# Designing a Minibinder Against a GNAT Family N-Acetyltransferase

The target is a bacterial GNAT family N-acetyltransferase.

Target sequence: MGLKKTTTVTHLEMLREPSLSCPSPRGKFALMRAENPPIHLYRYLYDMVGRDYFWVNRKALSDKELAEIIHDDRVHIFILYLNGCPAGFSELDLRQMPTAELSFLGILPEFLSLGLGRFLLCETIEMAWMHHPQKLTVQTCTLDHPNALPLYQRNGFAPCGQQEIVLEAPDD

Starting binder sequence: MSLSKEEKEKEKRAKEVKRALKRLKKILRNLKTGAVADPKLYKRVAEETIESIKKAGDNSKNALEAIEVAKKVIEEAEKHQ

Predicted complex (target, then binder):
């Protein structure tokens, strides 16, 4: 029996490309698209970023179901590295164009508080708009990092709806 | 037709070209420093920028520089293929 939690999800959108300043992090960094990532690489990133925030949706998928999503050429995964180490990832979903969705964005716990979250968000927004969407969307909930909602709002997203949902961790 | 309408449209195009030039310079810097998120996307952006400027017949200083930088982006992106 999996743990259940009730949370409030906020839906946000941006309807035109914002003017953002994306200062580079200090140190040796790289930001690279992971093309056709191995399942275990994606699960490592998802599990490490989401372990404190009840990220369950990708966790519930079989490897086959997950591959159908993350190996689709319209689903883009960007890995941020700092000093040669994976430090975070974002996922841009273009399968529902002309609406682009920022499906996931997060920084591994050991790399928090270094300005990397804003950098990763800013770079991902810029890449999203290079595809010429009519809008870019993101969701966040009350179980996510408390800075997530303000981060999105300060960087061009506006709330456009709210709903209450029940999340359930998969049985293991 | 009013000169202010034509002036507003010319100003809008100039802002778009300046924004595109800034984006291309950042892309070029990223490609050269190893912050190479998506070389294929960067190449496509450069090609679209060249096409848009040529279609508009824009020979402004910023437009010509944008074409120059876009060509460099294409060259650098192809090295990462």
């Amino acid at each position: 029996m999996g743990l259940k939690k009730t949370t409030t999800v906020t839906h946000l959108e941006m309807l035109r490309e914002p003017s953002l300043s994306c200062p580079s992090p200090r140190g040796k960094f790289a930001l690279m698209r992971a093309e056709n990532p191995p399942i275990h690489l994606y699960r490592y990133l998802y599990d490490m970023v989401g372990r404190d925030y009840f990220w369950v949706n990708r966790k519930a998928l079989s490897d086959k179901e997950l591959a159908e999503i993350i190996h689709d050429d319209r689903v883009h995964i960007f890995i941020l590295y700092l000093n040669g180490c994976p430090a975070g990832f974002s996922e841009l979903d273009l399968r529902q164009m002309p609406t682009a969705e920022l499906s996931f964005l997060g920084i591994l716990p050991e790399f928090l508080s270094l300005g990397l979250g804003r950098f990763l968000l800013c770079e991902t927004i810029e890449m999203a708009w290079m595809h010429h969407p009519q809008k870019l969307t993101v969701q966040t909930c009350t179980l996510d990092h408390p800075n997530a909602l303000p981060l999105y709002q300060r960087n061009g997203f506006a709330p456009c709806g709210q709903q209450e949902i029940v999340l359930e961790a998969p049985d293991d | 037709m009013s000169l202010s309408k034509e002036e507003k449209e010319k100003e809008k195009r100039a802002k778009e070209v300046k924004r595109a030039l800034k984006r291309l310079k950042k892309i070029l810097r990223n490609l050269k420093t190893g912050a190479v998120a998506d070389p294929k996307l960067y190449k496509r952006v450069a090609e679209e920028t060249i096409e848009s400027i040529k279609k508009a017949g824009d020979n402004s200083k910023n437009a010509l520089e944008a074409i120059e930088v876009a060509k460099k982006v294409i060259e650098e992106a192809e090295k990462h293929q």

All structures and shifts in binding described here are computed predictions, and none has been checked by measurement.

## The second helix and the loop before it

What happens when the binder's Tyr42 changes to Phe in the second helix, together with Glu75 to Lys in the third? Predicted affinity rises, and this variant becomes the incumbent, the design on which further changes are made. Phe42 rests against target Met130 as the tyrosine did, while position 75 has no lasting contact in either form.

The binder's loop also adjusts. Ala35 gains a backbone hydrogen bond with target Leu31, and Val36 settles against that leucine. Binder Ala37 stops packing against target Leu31 and Met127, and binder Asp38 loses its salt bridge to target Arg33. A ring without a hydroxyl may suit the greasy methionine better, but the two changes share the result.

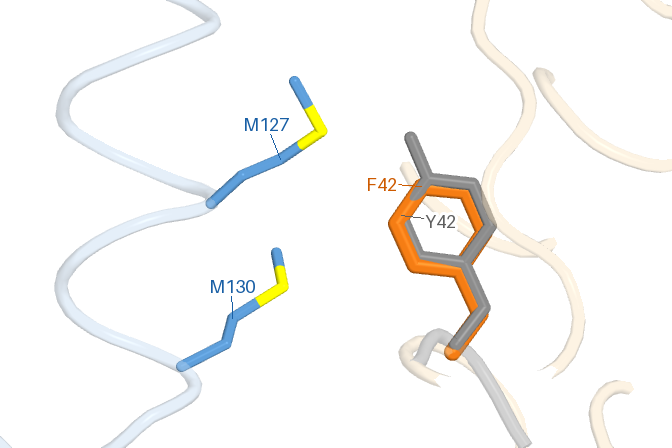
Tyr42 to Phe is shown with the old side chain in gray, the new one in orange, and target Met127 and Met130 in blue. In every panel, a dashed line is a polar contact in that particular model; some don't hold up in repeat predictions, and the text doesn't count them.

How does the binder's loop take Ala35 to Lys with Ala37 to Phe? The pair is predicted to be beneficial and is carried forward. Lys35 still lies against target Phe29, and the loop keeps its backbone hydrogen bonds to Leu31 and Arg33 on the target's strand. Phe37 adds packing against target Met32, and binder Asp38 regains its salt bridge to Arg33. Covering a methionine that alanine did not reach is a plausible gain, though neither change is isolated here.

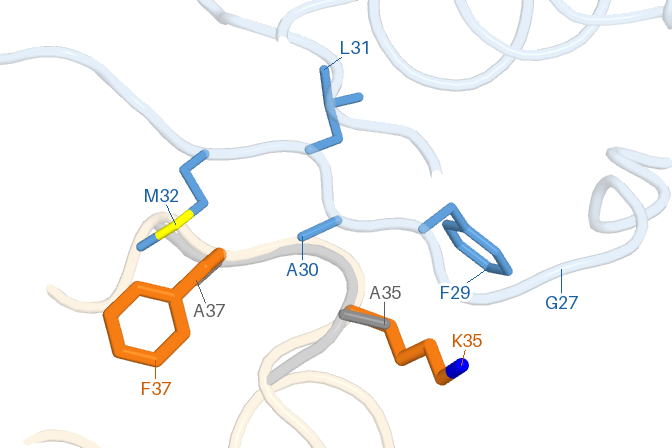
Ala37 to Phe and Ala35 to Lys appear beside target Phe29, Ala30, Leu31 and Met32.

What about the loop residue between them, with Val36 to Phe? Predicted binding is far weaker, so the incumbent stays. Valine nestles among target Leu31, Glu123 and Met127, whereas phenylalanine only grazes Leu31 and Met32. Binder Phe37 also loses its backbone hydrogen bond to Leu31, and binder Asp38 its packing against target Arg33. The ring is probably too large for the valine's niche and pushes the loop away from the strand.

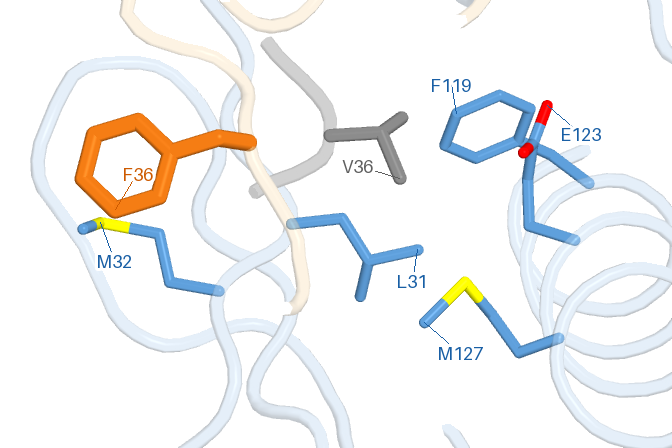
Val36 to Phe is drawn with target Leu31, Met32, Phe119, Glu123 and Met127.

Back in the second helix, what follows from Phe42 to Asp? Predicted affinity falls sharply, and the change is dropped. The ring had covered target Met130, but aspartate finds no stable partner. Tyrosine and phenylalanine both reach this methionine, which suggests that a short, charged side chain is a poor match for its nonpolar surface.

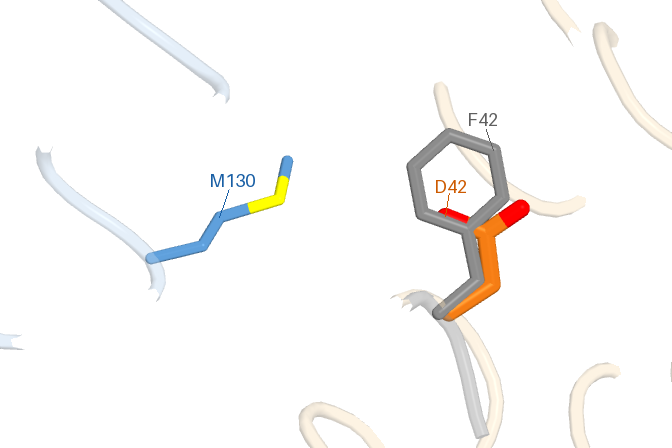
Phe42 to Asp is shown with target Met130.

## Across the target's helix and its acidic residues

What does Lys26 to Asn do in the binder's first helix? It is predicted to be deleterious, and lysine stays. Lys26 forms salt bridges with target Glu123 and Glu126, while asparagine merely brushes Glu126. Shorter and uncharged, it seems to lack both the reach and the attraction that this acidic patch calls for.

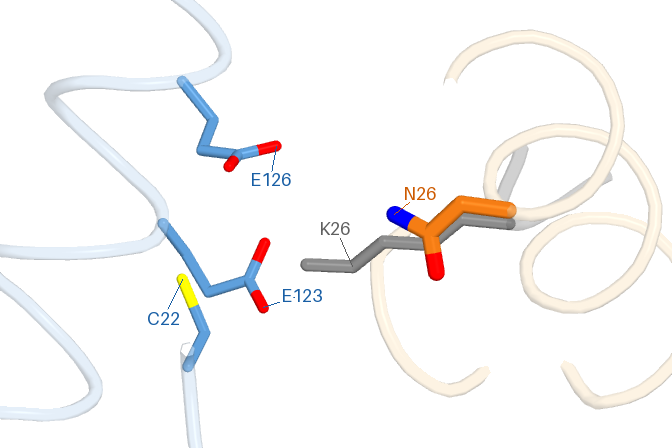
Lys26 to Asn appears with target Cys22, Glu123 and Glu126.

Does Leu41 to Val, in the second helix, make a difference? The change is predicted to be neutral, and the incumbent keeps leucine. Valine holds on to target Met130 and His131 but gives up Met127. Binder Phe42 picks up that methionine, and binder Arg44 gains a hydrogen bond to the backbone of Met130, so the neighbors may be compensating for the smaller side chain.

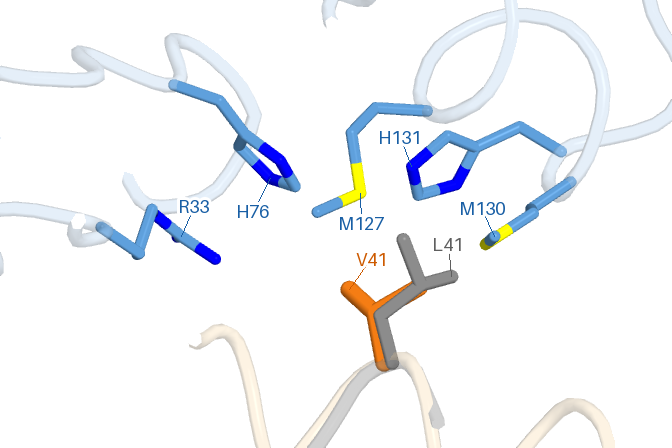
Leu41 to Val is drawn among target Arg33, His76, Met127, Met130 and His131.

How do two aromatic changes in the first helix fare, Arg23 to Trp and Ile27 to Tyr? They are predicted to be strongly deleterious and are set aside. In the incumbent, Arg23 forms a salt bridge with target Glu17, and both residues lean on target Met130. The variant cannot be placed reliably on the target, so it offers no new contacts to interpret. Lost charge and crowding by the rings are both possible causes.

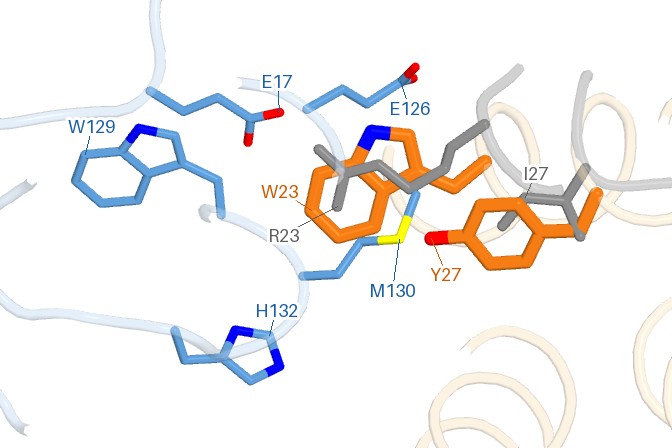
Arg23 to Trp and Ile27 to Tyr are shown with target Glu17, Glu126, Trp129, Met130 and His132.

And if the only change is Arg23 to Glu? Predicted affinity falls, leaving the incumbent in place. Glutamate still touches target Met130, but it sets a negative charge beside target Glu17, where arginine offered a positive one. Because the packing survives, the switch from attraction to repulsion is the likely cost.

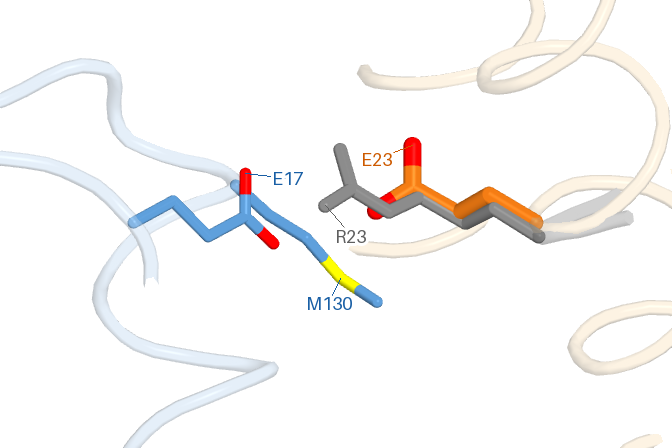
Arg23 to Glu appears beside target Glu17 and Met130.

## Along the target's strand

What comes of Phe37 to Tyr in the loop, with Val45 to Ile in the second helix? Predicted binding is weaker, and neither change is kept. Tyr37 preserves the backbone hydrogen bonds to target Leu31 and Arg33 and the packing against Met32, while Ile45 meets target Met130 as valine did. The contacts do not explain the decline.

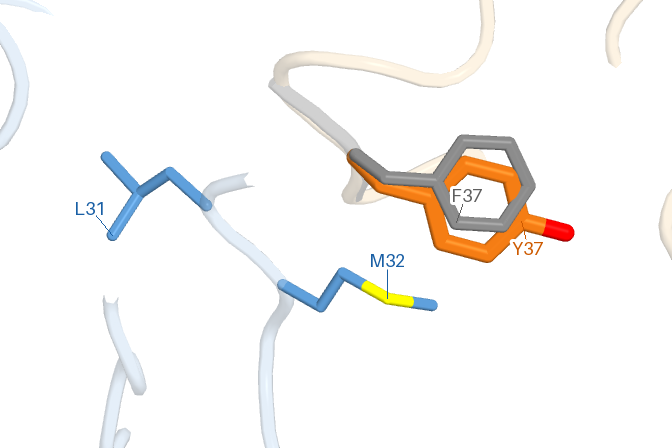
Phe37 to Tyr is drawn with target Leu31 and Met32.

How does the loop respond to Lys35 to Arg? Predicted affinity is about the same, so lysine remains. Arginine makes the same contact with target Phe29 and the same backbone hydrogen bond to Leu31, and binder Val36 additionally touches target Phe119. Both side chains have a long hydrocarbon stem and a positive tip, which may make them interchangeable against the ring of Phe29.

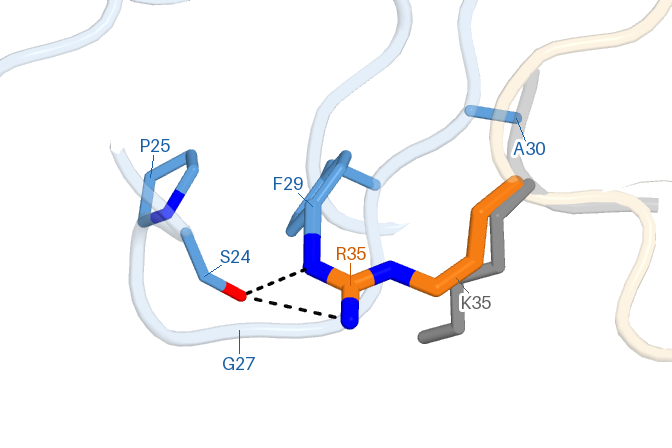
Lys35 to Arg is shown near target Ser24, Pro25, Gly27, Phe29 and Ala30.

What if the loop trades a ring for a branched chain, Phe37 to Leu? Predicted binding is stronger, and this variant takes over as the incumbent. Leucine has the same partners as phenylalanine, with its backbone bonded to target Leu31 and Arg33 and its side chain against Met32. A smaller, more flexible group may fit that methionine more comfortably, although the contacts alone do not reveal the advantage.

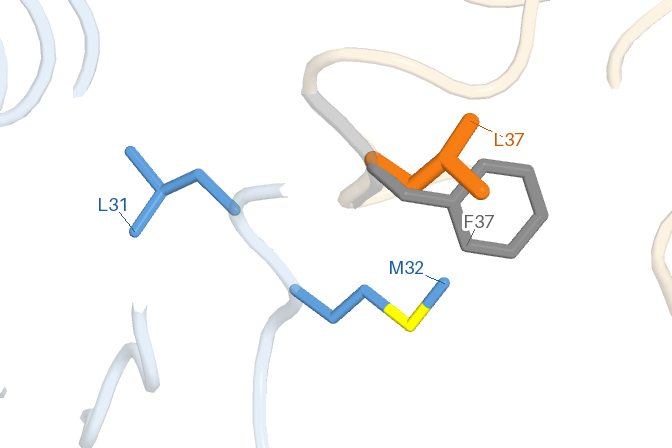
Phe37 to Leu appears with target Leu31 and Met32.

Where does Arg19 to Phe in the first helix, paired with Val36 to Leu in the loop, leave the design? Predicted affinity falls steeply, and the pair is discarded. Arg19 forms a salt bridge with target Glu17, whereas phenylalanine can only lie against it. Leu36 keeps the valine's target partners, Leu31, Glu123 and Met127. The cost could come from the missing charge, from leucine's different shape in a tight space, or from both.

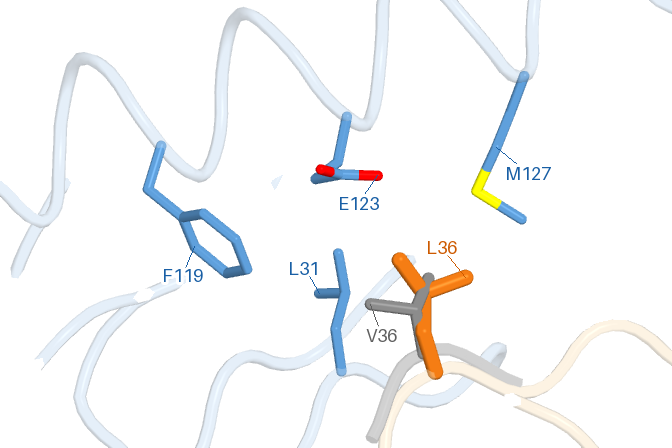
Val36 to Leu is drawn among target Leu31, Phe119, Glu123 and Met127.

## The binder's helical face

What is the effect of Leu41 to Phe in the second helix? This change is predicted to be deleterious and is not adopted. The ring reaches target Met127, Met130 and His131, just as leucine does, but its surroundings shift. Binder Phe42 moves from Met130 to Met127, binder Glu48 loses its hydrogen bond to target His132, and binder Val36 leaves target Glu123. Since valine is tolerated at position 41, excess bulk is the probable trouble.

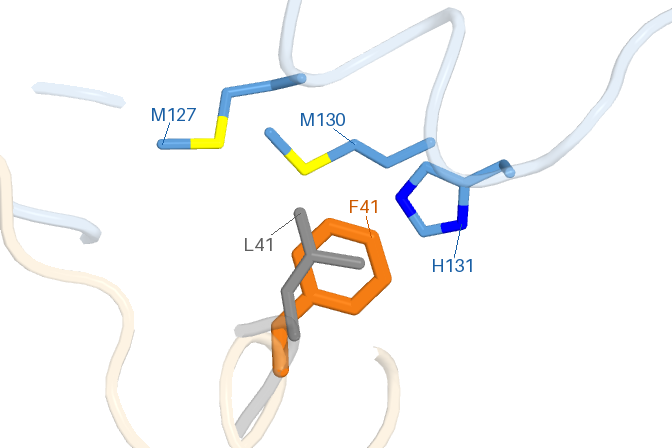
Leu41 to Phe is shown with target Met127, Met130 and His131.

Farther along that helix, what do Arg44 to Leu and Glu48 to Pro bring? Predicted binding is much weaker, and the incumbent stands. Arg44 had hydrogen-bonded to target His131 and Glu48 to target His132, and neither replacement keeps hold of the target. The salt bridge from binder Arg19 to target Glu17 also disappears. Proline may distort the helix as well, but that cannot be separated from the loss of the polar contacts.

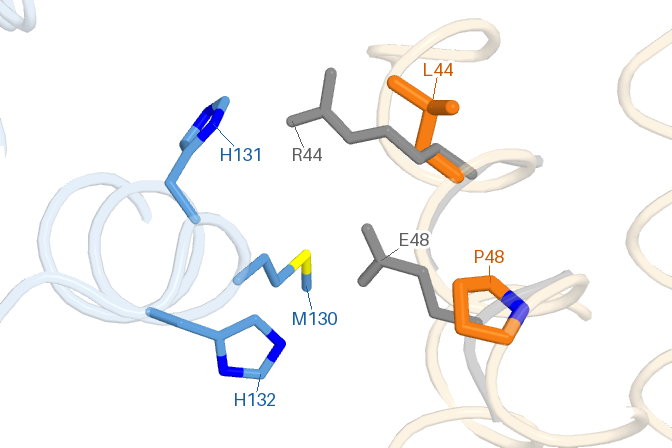
Glu48 to Pro and Arg44 to Leu appear with target Met130, His131 and His132.

How does Lys26 to Asn behave alongside Phe42 to Tyr, which restores the starting residue there? Predicted affinity falls, so both are left behind. Asn26 again gives up the salt bridges to target Glu123 and Glu126, while Tyr42 stays against target Met130. Elsewhere, binder Arg19 loses its bridge to target Glu17. The outcome resembles that of Lys26 to Asn alone, so the missing lysine may be enough to account for it.

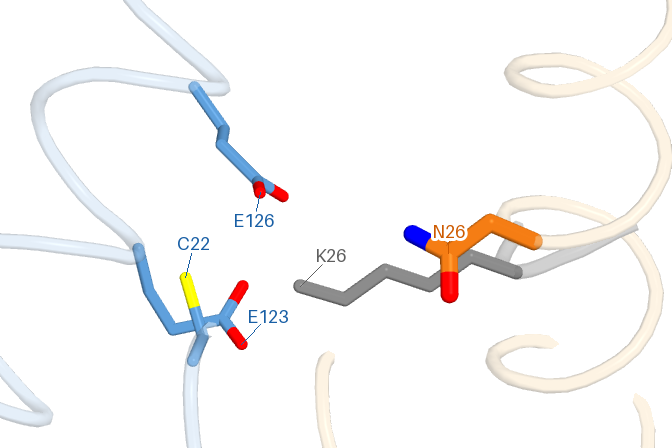
Lys26 to Asn is drawn beside target Cys22, Glu123 and Glu126.

## The loop and its flanking helices

What results from Arg23 to Lys in the first helix with Lys35 to Met in the loop? The combination is predicted to be highly deleterious and is not retained. Lys23 keeps the salt bridge to target Glu17 and the contact with Met130. Met35 lies against target Phe29 and Leu31, but binder residues 35 and 37 lose their backbone hydrogen bonds to Leu31, and binder Val36 slips off target Leu31 and Glu123. A displaced loop looks like the cause, though a contribution from Lys23 cannot be excluded.

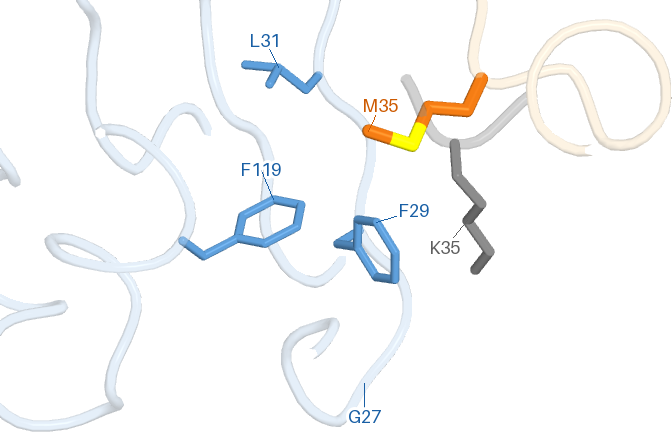
Lys35 to Met is shown with target Gly27, Phe29, Leu31 and Phe119.

What of Leu37 to Ile in the loop, together with Lys40 to Met in the second helix? Predicted binding is weaker, and the incumbent is unchanged. Isoleucine maintains the backbone hydrogen bonds but no longer reaches target Met32. Methionine cannot replace the salt bridge from Lys40 to target Glu35, and binder Arg19 loses its bridge to target Glu17. Either change could be responsible.

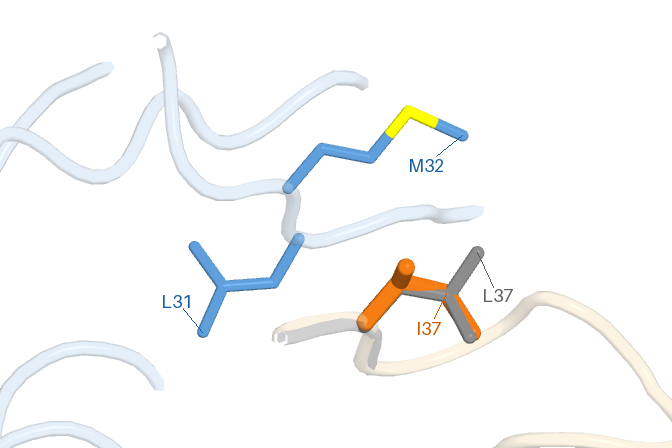
Leu37 to Ile appears beside target Leu31 and Met32.

How do the neighboring loop changes Lys35 to Arg and Val36 to Ile play out? Together they are predicted to be neutral, and the incumbent stays. Arg35 keeps the lysine's contacts and adds a hydrogen bond to the backbone of target Phe29. Ile36 retains target Leu31 and Glu123 while exchanging Met127 for Phe119, and binder Arg19 loses its bridge to target Glu17. Gains and losses may cancel, and isoleucine, branched close to the backbone like valine, appears to fit.

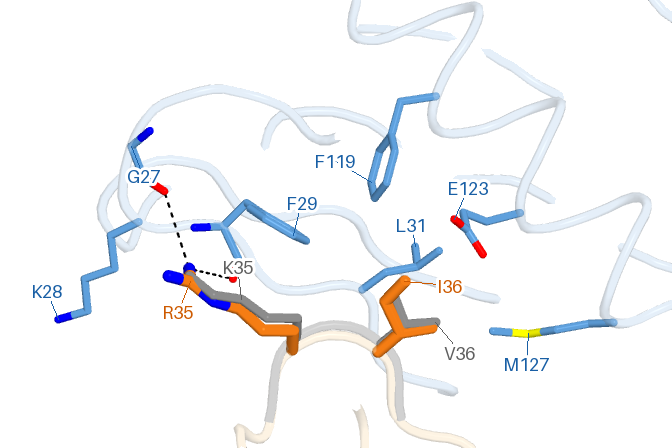
Val36 to Ile and Lys35 to Arg are drawn with target Phe29, Leu31, Phe119, Glu123 and Met127.

## The whole interface

The best design overall is the incumbent established by Phe37 to Leu. It differs from the start by Ala35 to Lys, Ala37 to Leu, Tyr42 to Phe and Glu75 to Lys. Its predicted binding is far stronger than the starting binder's, and its interface is modelled with confidence.

Final binder sequence: MSLSKEEKEKEKRAKEVKRALKRLKKILRNLKTGKVLDPKLFKRVAEETIESIKKAGDNSKNALEAIEVAKKVIKEAEKHQ

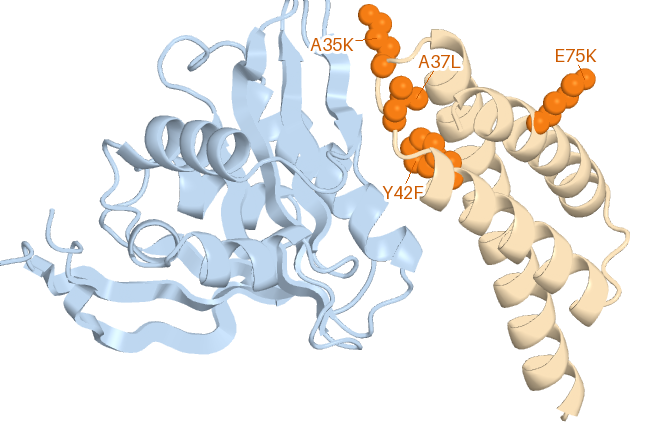
The final complex shows the target in pale blue and the binder in pale orange, with side chains that differ from the start as orange spheres.

What, then, does this target want from a binder? The predictions favor a loop at binder positions 35 to 37 whose backbone pairs with target Leu31 and Arg33. Position 35 accepts lysine or arginine against target Phe29. Position 36 suits a compact branched residue, valine or apparently isoleucine, and position 37 does best with leucine against target Met32.

Around target Met127 and Met130, the predictions favor a nonpolar surface built from binder Ile27, Phe42 and Val45, with leucine or valine at position 41. At its edges they favor positive charge, with binder Arg23 facing target Glu17 and binder Lys26 facing target Glu123 and Glu126. The best design also keeps polar links from binder Arg19, Lys40, Arg44 and Glu48 to target Glu17, Glu35, His131 and His132 respectively, though no variant isolates their worth.

The predictions argue against phenylalanine at binder positions 36 and 41, acidic residues at 23 and 42, and a short neutral residue at 26. More tentatively, because the evidence comes from paired changes, they disfavor large rings at 23 and 27, proline in the second helix, and extra hydrophobic contact that comes at the expense of the loop's backbone hydrogen bonds.